# Replacement review: a nanobody against the TOBE domain-containing protein of *Dehalobacterium formicoaceticum*

Target, TOBE domain-containing protein: MGTGKAENVFDAEIISEGDAKFALANGVKISVSTELEGRVKVSIAPEDIILSGGTFISSARNMLKGVVTDLKIGDRSVQVLLDIGIPLVVLITRQSLQDMNIQKGNELYAVFKTMAVKVIKP

Starting nanobody, the first baseline: QVQLVESGGGPVEAGGSLRLSCAASGRTDGRFLIAWFRQAPGKEREFLSVLLWLDGDASIADSVKGRFTMSRDPAKITVYLQMNGLKPEDTAVYYCAAVPLIRLRHVDEPSSYTDWGQGTQVTVSS

The predicted pose of the binder on its target:
């Protein structure tokens, strides 16, 4: 389960480009699936975000490049703070951190599906 | 690390079909890409397909799209390459390879992959 402190909640505006919808949060376009329009809040659970070193073709419609700004290491989990133009928190296991040697300054992609983005009235 | 073992290669007549298997073992949380490559005599390794283990989502290189498909069986911890409409130019050693997502550079470059199988020979006769 996520925690109240480990959340990604952003103010955004819904924009449409053809049939695709995006939530624009401080200049960052996040692909979403919603019937809502106008001003919204978007929420993405840190555990629903996957980190990748590069891009690949997949059904995930969000692959957003960022830089690791901090690591908050807990007992069994690690919060990776990633600057993608907005401050994004990603939750990984301590084992994943050890296996992959994630460090501040690393460039990584945040990968998540449109269905992982909750679009909520303000 | 992931250990990979390919099987299912062999001789096949042109126009035929073959299904390659790649059994994976080792510890993983599913955040790996597993890819198929092939190497024909005198040529460089060619990217064919890649699958994200976590959800089974796959993509196929344009050169074989429509003939080859990639899939997985999570119960057997195995990926497959289904090859249809085989041609003599498909003759090659076929390799599976894996890389943790965090270490991926370019999906179609062999140097991006940290674990490789030994390969299985496919020979397509005319």
């Amino acid at each position: 389960m996520g925690t109240g402190k480990a959340e990604n909640v952003f103010d955004a505006e819904i924009i449409s480009e053809g049939d695709a919808k995006f939530a624009l949060a401080n200049g960052v376009k996040i692909s979403v699936s919603t019937e809502l329009e106008g001003r919204v809040k978007v929420s993405i659970a840190p555990e629903d975000i996957i980190l990748s070193g590069g891009t690949f073709i997949s059904s995930a419609r969000n692959m957003l490049k960022g830089v690791v700004t901090d690591l908050k290491i807990g007992d069994r989990s690690v919060q990776v703070l990633l600057d993608i133009g907005i401050p994004l928190v990603v939750l990984i296991t301590r084992q994943s951190l050890q296996d992959m040697n994630i460090q501040k300054g690393n460039e990584l992609y945040a990968v998540f599906k449109t269905m992982a983005v909750k679009v909520i009235k303000p | 690390q992931v250990q990979l073992v390919e099987s299912g290669g062999g001789p096949v007549e042109a126009g035929g079909s073959l299904r390659l298997s790649c059994a994976a073992s080792g510890r993983t949380d599913g955040r790996f890409l597993i890819a198929w490559f092939r190497q024909a005599p005198g040529k460089e390794r060619e990217f064919l397909s890649v699958l994200l283990w976590l959800d089974g989502d796959a993509s196929i290189a344009d050169s074989v799209k429509g003939r080859f498909t990639m899939s997985r069986d999570p119960a057997k911890i195995t990926v497959y390459l289904q090859m249809n409409g085989l041609k003599p130019e498909d003759t090659a050693v076929y390799y599976c390879a894996a890389v943790p997502l965090i270490r991926l550079r370019h999906v179609d470059e062999p140097s991006s992959y940290t674990d490789w199988g030994q390969g299985t020979q496919v020979t397509v006769s005319s």

The structures here are computed models, and whether each change helped or hurt binding is likewise a calculation that no experiment has checked. Residues are numbered sequentially along each chain.

## p.Arg31Lys, p.Asp55Tyr and p.Ser59Gln

Here's what p.Arg31Lys, p.Asp55Tyr and p.Ser59Gln did together to this binder: they raised its predicted affinity by a large margin. All three became part of the baseline.

Residue 31 is in CDR1; 55 and 59 are in CDR2. Arg31 had rested against the target's Ile50, and Lys31 did the same. Asp55 had formed a salt bridge with the target's Lys113. Tyr55 gave that up and lay against both Ile50 and Lys113. Gln59 kept the contact Ser59 had made with the target's Ile57. Elsewhere, the binder's Asp29 lost its hydrogen bond to the target's Ser96. The broad aromatic ring of Tyr55 may suit this mixed surface better than a small acid, but the three replacements came together and none can be credited alone.

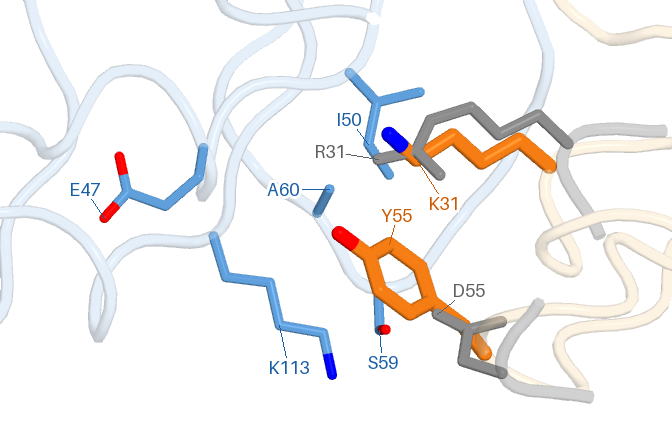
Close-up of p.Asp55Tyr and p.Arg31Lys near the target's Glu47, Ile50, Ser59, Ala60 and Lys113, with old side chains in gray, new ones in orange and target residues in blue. These views use one predicted model apiece and draw its polar contacts as dashes; the description keeps to bonds found in a majority of the models.

## p.Leu52Ile, p.Arg103Leu and p.Leu104Val

For this binder, p.Leu52Ile, p.Arg103Leu and p.Leu104Val in combination hindered predicted binding. The baseline was kept.

Residue 52 is in CDR2, the other two in CDR3. Ile52 held the contact with the target's Phe56 and added one with Ser58. Arg103 had lain along the target's Met100, whereas Leu103 made only marginal contact with Gly53. Val104 kept the backbone hydrogen bond with Gly54 but lost Leu104's contact with Phe56, possibly because valine is smaller. Tyr55 also lost its contact with Ile50. The mutant does not show which replacement cost most.

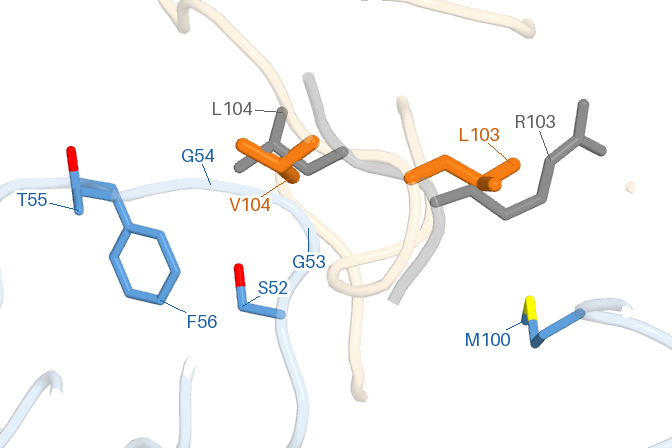
Close-up of p.Leu104Val and p.Arg103Leu near the target's Ser52, Gly53, Gly54, Thr55, Phe56 and Met100.

## p.His106Arg

The p.His106Arg mutant bound the target about as well as the baseline, probably, according to the prediction. The replacement was not carried forward.

His106 is in CDR3 but had no steady contact with the target, and neither did Arg106. Swapping one polar side chain for a longer, positively charged one therefore changed nothing visible at the interface. That fits the neutral result.

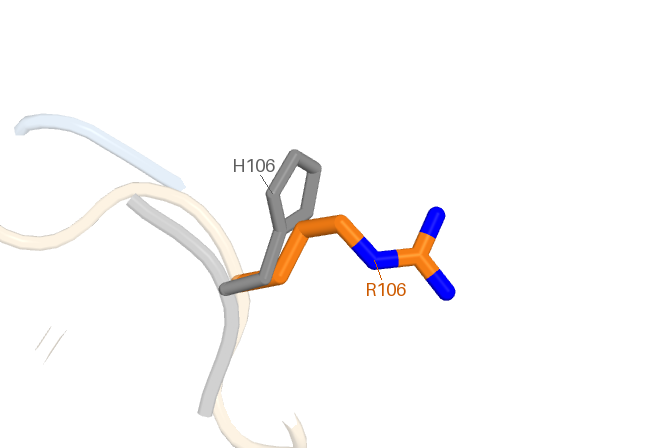
Close-up of p.His106Arg, where no target residue is close enough to be drawn.

## p.Lys31Tyr, p.Pro100Arg and p.Leu101Phe

Should p.Lys31Tyr, p.Pro100Arg and p.Leu101Phe be adopted together, the target would be held much more weakly, by this prediction. The baseline stayed as it was.

In the baseline, Lys31 in CDR1 lay against the target's Ile50, and Pro100 in CDR3 against Met100. Leu101, also in CDR3, touched Ser52 and Phe56 and made backbone hydrogen bonds with Ser52 and Gly53. The mutant was not modelled reliably enough to say what the new side chains did. All three replacements were larger than the residues they displaced or differed in character, so crowding is possible, but the model can neither confirm it nor single one out.

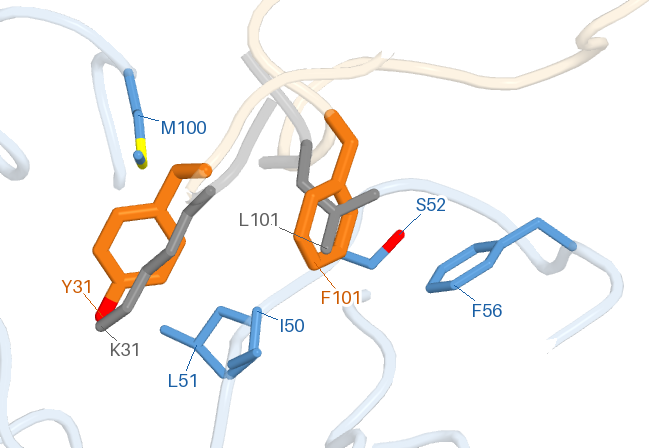
Close-up of p.Leu101Phe and p.Lys31Tyr near the target's Ile50, Leu51, Ser52, Phe56 and Met100.

## p.Lys31Arg

Here's what p.Lys31Arg did to this binder: it raised predicted affinity, plainly though not dramatically. Arg31 joined the baseline, restoring the starting residue at this CDR1 position while Tyr55 and Gln59 stayed in place.

Both side chains are positively charged, and both rested against the target's Ile50. Other contacts shifted: Pro100 and Arg103 no longer lay against Met100, and Leu101 lost its backbone hydrogen bond to Ser52. In the new baseline, Pro100 and Arg103 sat against the target's Asp99 instead. The listed contacts do not explain the gain.

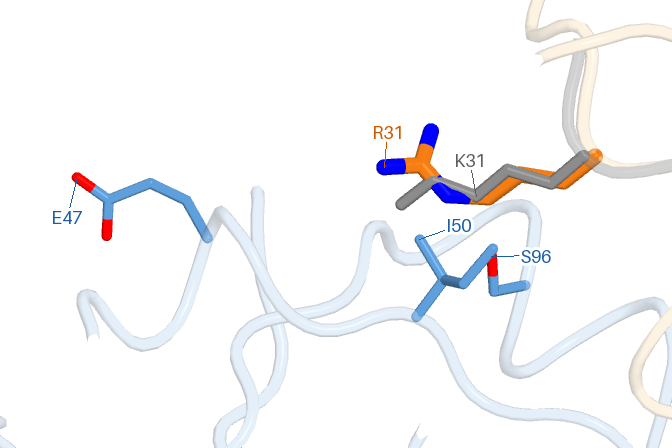
Close-up of p.Lys31Arg near the target's Glu47, Ile50 and Ser96.

## p.Tyr55Lys

For this binder, p.Tyr55Lys strongly hindered predicted binding. Tyr55 stayed in the baseline.

This CDR2 tyrosine had lain across the target's Ile50, Ala60 and Lys113. Lys55 only grazed Ile50, and the binder's Arg31 and Leu101 lost their contacts with Ile50 as well. The likely reason is the loss of the aromatic surface that had covered this patch. As a single replacement, this is the clearest evidence that Tyr55 mattered in the model.

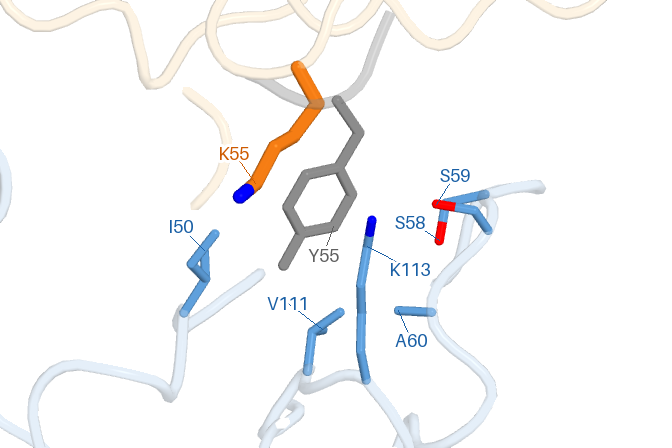
Close-up of p.Tyr55Lys near the target's Ile50, Ser58, Ser59, Ala60, Val111 and Lys113.

## p.Arg27Glu, p.Arg31Leu and p.Ile102Asp

The mutant carrying p.Arg27Glu, p.Arg31Leu and p.Ile102Asp bound the target much worse, probably, on the predicted ranking. None of the three was kept.

In CDR1, Arg27 had formed a salt bridge with the target's Asp99, and Arg31 had rested on Ile50. In CDR3, Ile102 had sat among Leu51, Met100, Ile102 and Leu108 of the target, with a backbone hydrogen bond to Gly53. The new contacts could not be modelled with confidence. Placing acids opposite Asp99 and among greasy side chains is a plausible cause, but the effects cannot be separated.

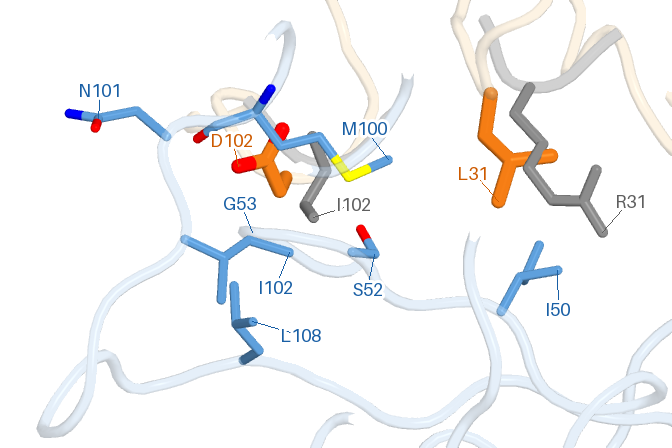
Close-up of p.Ile102Asp and p.Arg31Leu near the target's Ile50, Ser52, Gly53, Met100, Asn101, Ile102 and Leu108.

## p.Arg103Tyr

Should p.Arg103Tyr be adopted, the target would be held much more weakly, the model predicted. Arg103 was retained.

In CDR3, Arg103 had lain against the target's Asp99. Tyr103 still found partners: its side chain hydrogen-bonded to the backbone of Asp99 and rested on Met100. The new contacts evidently did not compensate in the prediction. A likely reason is that tyrosine lacks arginine's positive charge, which suits a neighboring acid.

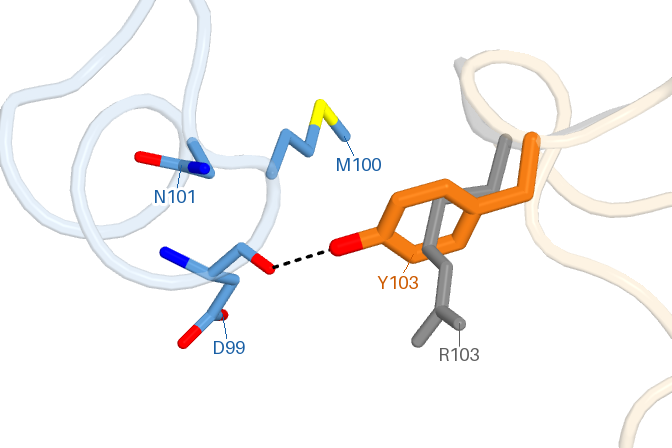
Close-up of p.Arg103Tyr near the target's Asp99, Met100 and Asn101.

## p.Arg27Lys

Here's what p.Arg27Lys did to this binder: it lowered predicted affinity. Arg27 remained in the baseline.

Arg27, in CDR1, had formed a salt bridge with the target's Asp99. Lys27 had no steady contact with the target, despite carrying the same charge. Pro100 gained contact with Met100, and Leu101 regained its backbone hydrogen bond to Ser52, but neither change prevented the decline. Losing the salt bridge is the probable reason, which suggests that positive charge alone was not enough here.

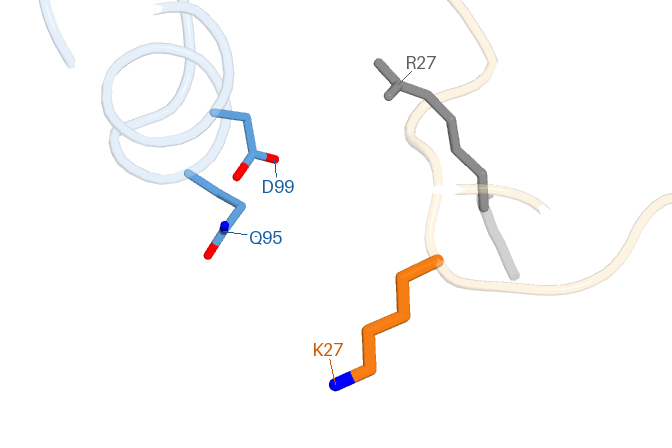
Close-up of p.Arg27Lys near the target's Gln95 and Asp99.

## p.Tyr55Arg, p.Asp57Val and p.Arg103Lys

For this binder, p.Tyr55Arg, p.Asp57Val and p.Arg103Lys together strongly hindered predicted binding. The baseline did not change.

Tyr55 had covered the target's Ile50, Ala60 and Lys113. Asp57, also in CDR2, had touched Ser58 and Ser59 and hydrogen-bonded to Ser59, including its backbone. Arg103 in CDR3 had lain against Asp99. The mutant's own contacts were too uncertain to read. Valine's side chain cannot make the hydrogen bonds that Asp57 made, which probably contributed, although the shares of the three remain unknown.

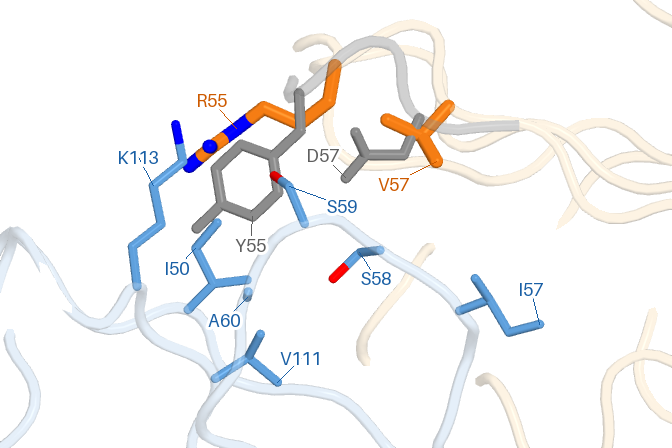
Close-up of p.Tyr55Arg and p.Asp57Val near the target's Ile50, Ile57, Ser58, Ser59, Ala60, Val111 and Lys113.

## p.Pro100Val

The p.Pro100Val mutant bound the target worse, probably, in the computed comparison. Pro100 was kept.

Pro100, in CDR3, had sat against the target's Asp99. Val100 moved its contact to Met100. Both side chains are small and nonpolar, so polarity offers no explanation, and the change of neighbor alone does not settle why the mutant fell behind.

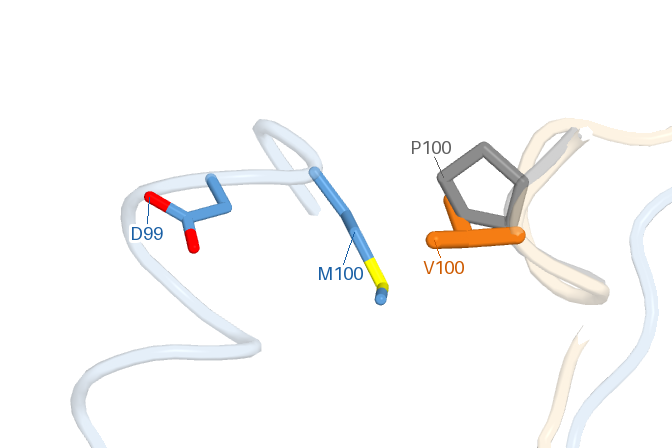
Close-up of p.Pro100Val near the target's Asp99 and Met100.

## p.Arg31Leu, p.Ile102Gly and p.Leu104Phe

Should p.Arg31Leu, p.Ile102Gly and p.Leu104Phe be adopted together, the target would be held much more weakly, as predicted. The baseline stood.

Leu31 kept the CDR1 contact with Ile50 and added Met100. In CDR3, Phe104 touched Gly54, Thr55 and Phe56 but lost Leu104's backbone hydrogen bond with Gly54. Gly102 kept only marginal contacts where Ile102 had filled a greasy site, and its backbone hydrogen bond with Gly53 was gone. New hydrogen bonds from Asp57 to Ser58 and from Arg103 to the backbone of Asp99 did not offset the damage. Glycine's missing side chain is a likely contributor, not a proven sole cause.

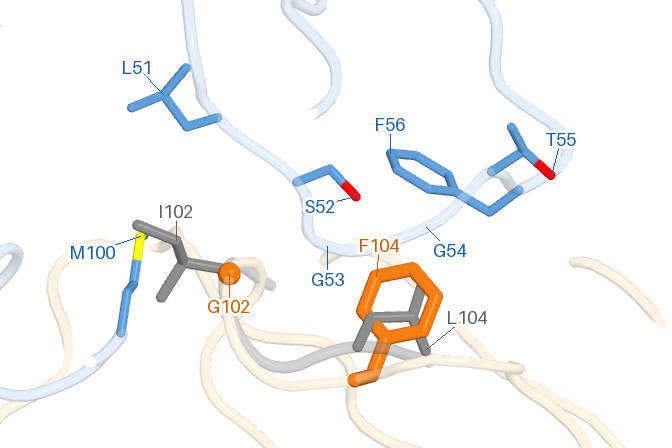
Close-up of p.Ile102Gly and p.Leu104Phe near the target's Leu51, Ser52, Gly53, Gly54, Thr55, Phe56 and Met100.

## p.Arg27Lys, p.Asp29Ser and p.Ile102Leu

Here's what p.Arg27Lys, p.Asp29Ser and p.Ile102Leu did together to this binder: they lowered its predicted affinity. None was carried forward.

In CDR1, Lys27 lost the salt bridge with Asp99 and only brushed Gln95. Asp29 had been an acid close to the target's acidic Asp99; Ser29 removed that clash of charge but made no steady contact. In CDR3, Leu102 touched the same four target residues as Ile102 without the backbone hydrogen bond to Gly53. Since p.Arg27Lys alone was also predicted to weaken binding, it may account for much of the loss. The other two remain unresolved.

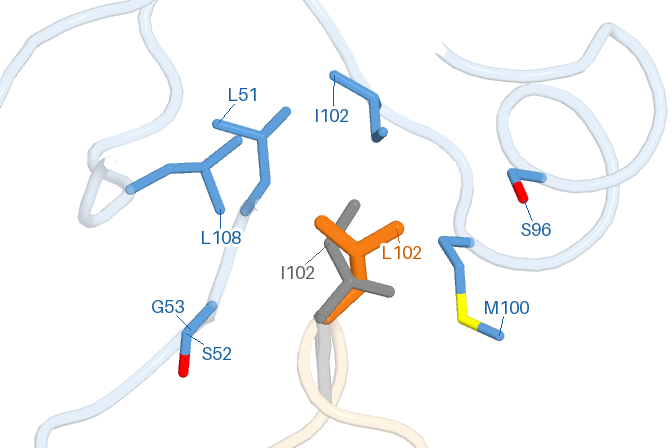
Close-up of p.Ile102Leu near the target's Leu51, Ser52, Gly53, Ser96, Met100, Ile102 and Leu108.

## p.Pro100Leu

For this binder, p.Pro100Leu hindered predicted binding. Pro100 again stayed in the baseline.

The proline's contact with the target's Asp99 disappeared, and Leu100 found no steady replacement. Leucine is larger and just as nonpolar, so extra greasy bulk evidently gained nothing beside this acid in the model.

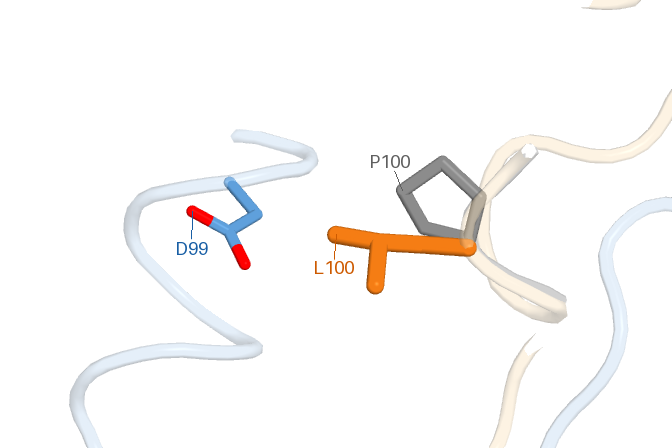
Close-up of p.Pro100Leu near the target's Asp99.

## p.Tyr55Asp, p.Gln59Ser and p.Arg105Pro

The mutant with p.Tyr55Asp, p.Gln59Ser and p.Arg105Pro bound the target much worse, probably, according to the prediction. The baseline was unchanged.

The first two replacements restored the starting CDR2 residues. Tyr55 had covered Ile50, Ala60 and Lys113, and Gln59 had rested on Ile57; Arg105 in CDR3 had barely reached Gly54. No new contacts could be assigned reliably. Losing the aromatic ring at 55 probably hurt, but p.Arg105Pro came with it.

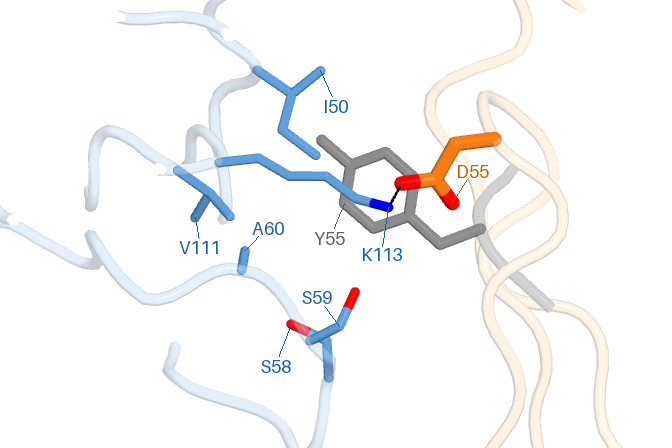
Close-up of p.Tyr55Asp near the target's Ile50, Ser58, Ser59, Ala60, Val111 and Lys113.

## p.Tyr55Asp, p.Gln59Ser and p.Ile102Pro

Should p.Tyr55Asp, p.Gln59Ser and p.Ile102Pro be adopted together, the target would be held much more weakly, by the model's estimate. The baseline was retained.

The same two CDR2 contacts were at stake, along with Ile102's place among Leu51, Met100, Ile102 and Leu108 and its backbone hydrogen bond with Gly53. The mutant's contacts were again too uncertain to interpret. Loss of the tyrosine ring is a reasonable partial explanation; the contribution of Pro102 cannot be isolated.

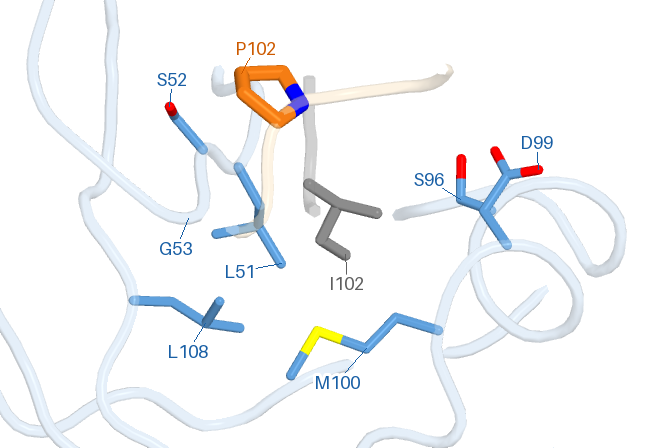
Close-up of p.Ile102Pro, laid onto the earlier design's pose, near the target's Leu51, Ser52, Gly53, Ser96, Asp99, Met100 and Leu108.

## The overall best design

The best design was the baseline set by p.Lys31Arg. It differed from the start only by p.Asp55Tyr and p.Ser59Gln, and was predicted to bind far better.

Final nanobody: QVQLVESGGGPVEAGGSLRLSCAASGRTDGRFLIAWFRQAPGKEREFLSVLLWLYGDAQIADSVKGRFTMSRDPAKITVYLQMNGLKPEDTAVYYCAAVPLIRLRHVDEPSSYTDWGQGTQVTVSS

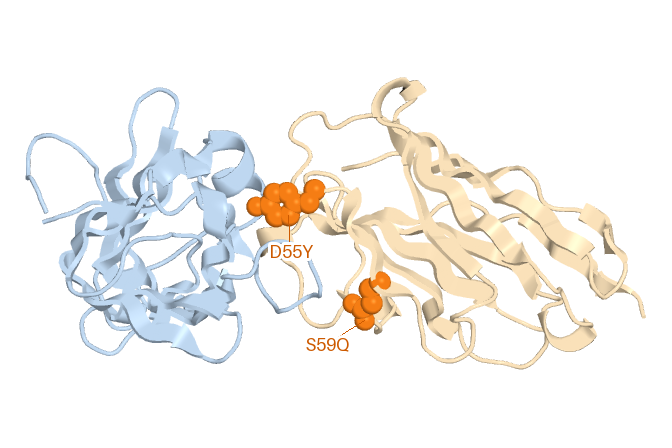
The whole final complex, with the target in pale blue, the binder in pale orange and the side chains that differ from the start as orange spheres.

## What this target wants from a binder

The predictions favor an aromatic side chain at 55, spread over the target's Ile50, Ala60 and Lys113. Lysine there was costly alone, and arginine and aspartate appeared only in combinations that fared badly. Gln59 accompanied the gain, but its own share is unknown.

Around the target's Asp99, they favor arginine at 27 and 103, and proline at 100. Lysine was a poor substitute at 27, as was tyrosine at 103, and neither valine nor leucine matched Pro100. At 31, arginine was preferred to lysine beside Ile50.

Ile102 filled a greasy site, and keeping a nonpolar side chain there looks prudent, though every replacement at 102 came with others. The same doubt covers Leu52, Leu101 and Leu104, near Phe56, and Asp57, which hydrogen-bonded to Ser59. Position 106 appeared tolerant.

The things to avoid, on these predictions, are giving up the ring at 55, losing the arginines facing Asp99, and changing several contact residues at once, which leaves the cause of any loss unclear.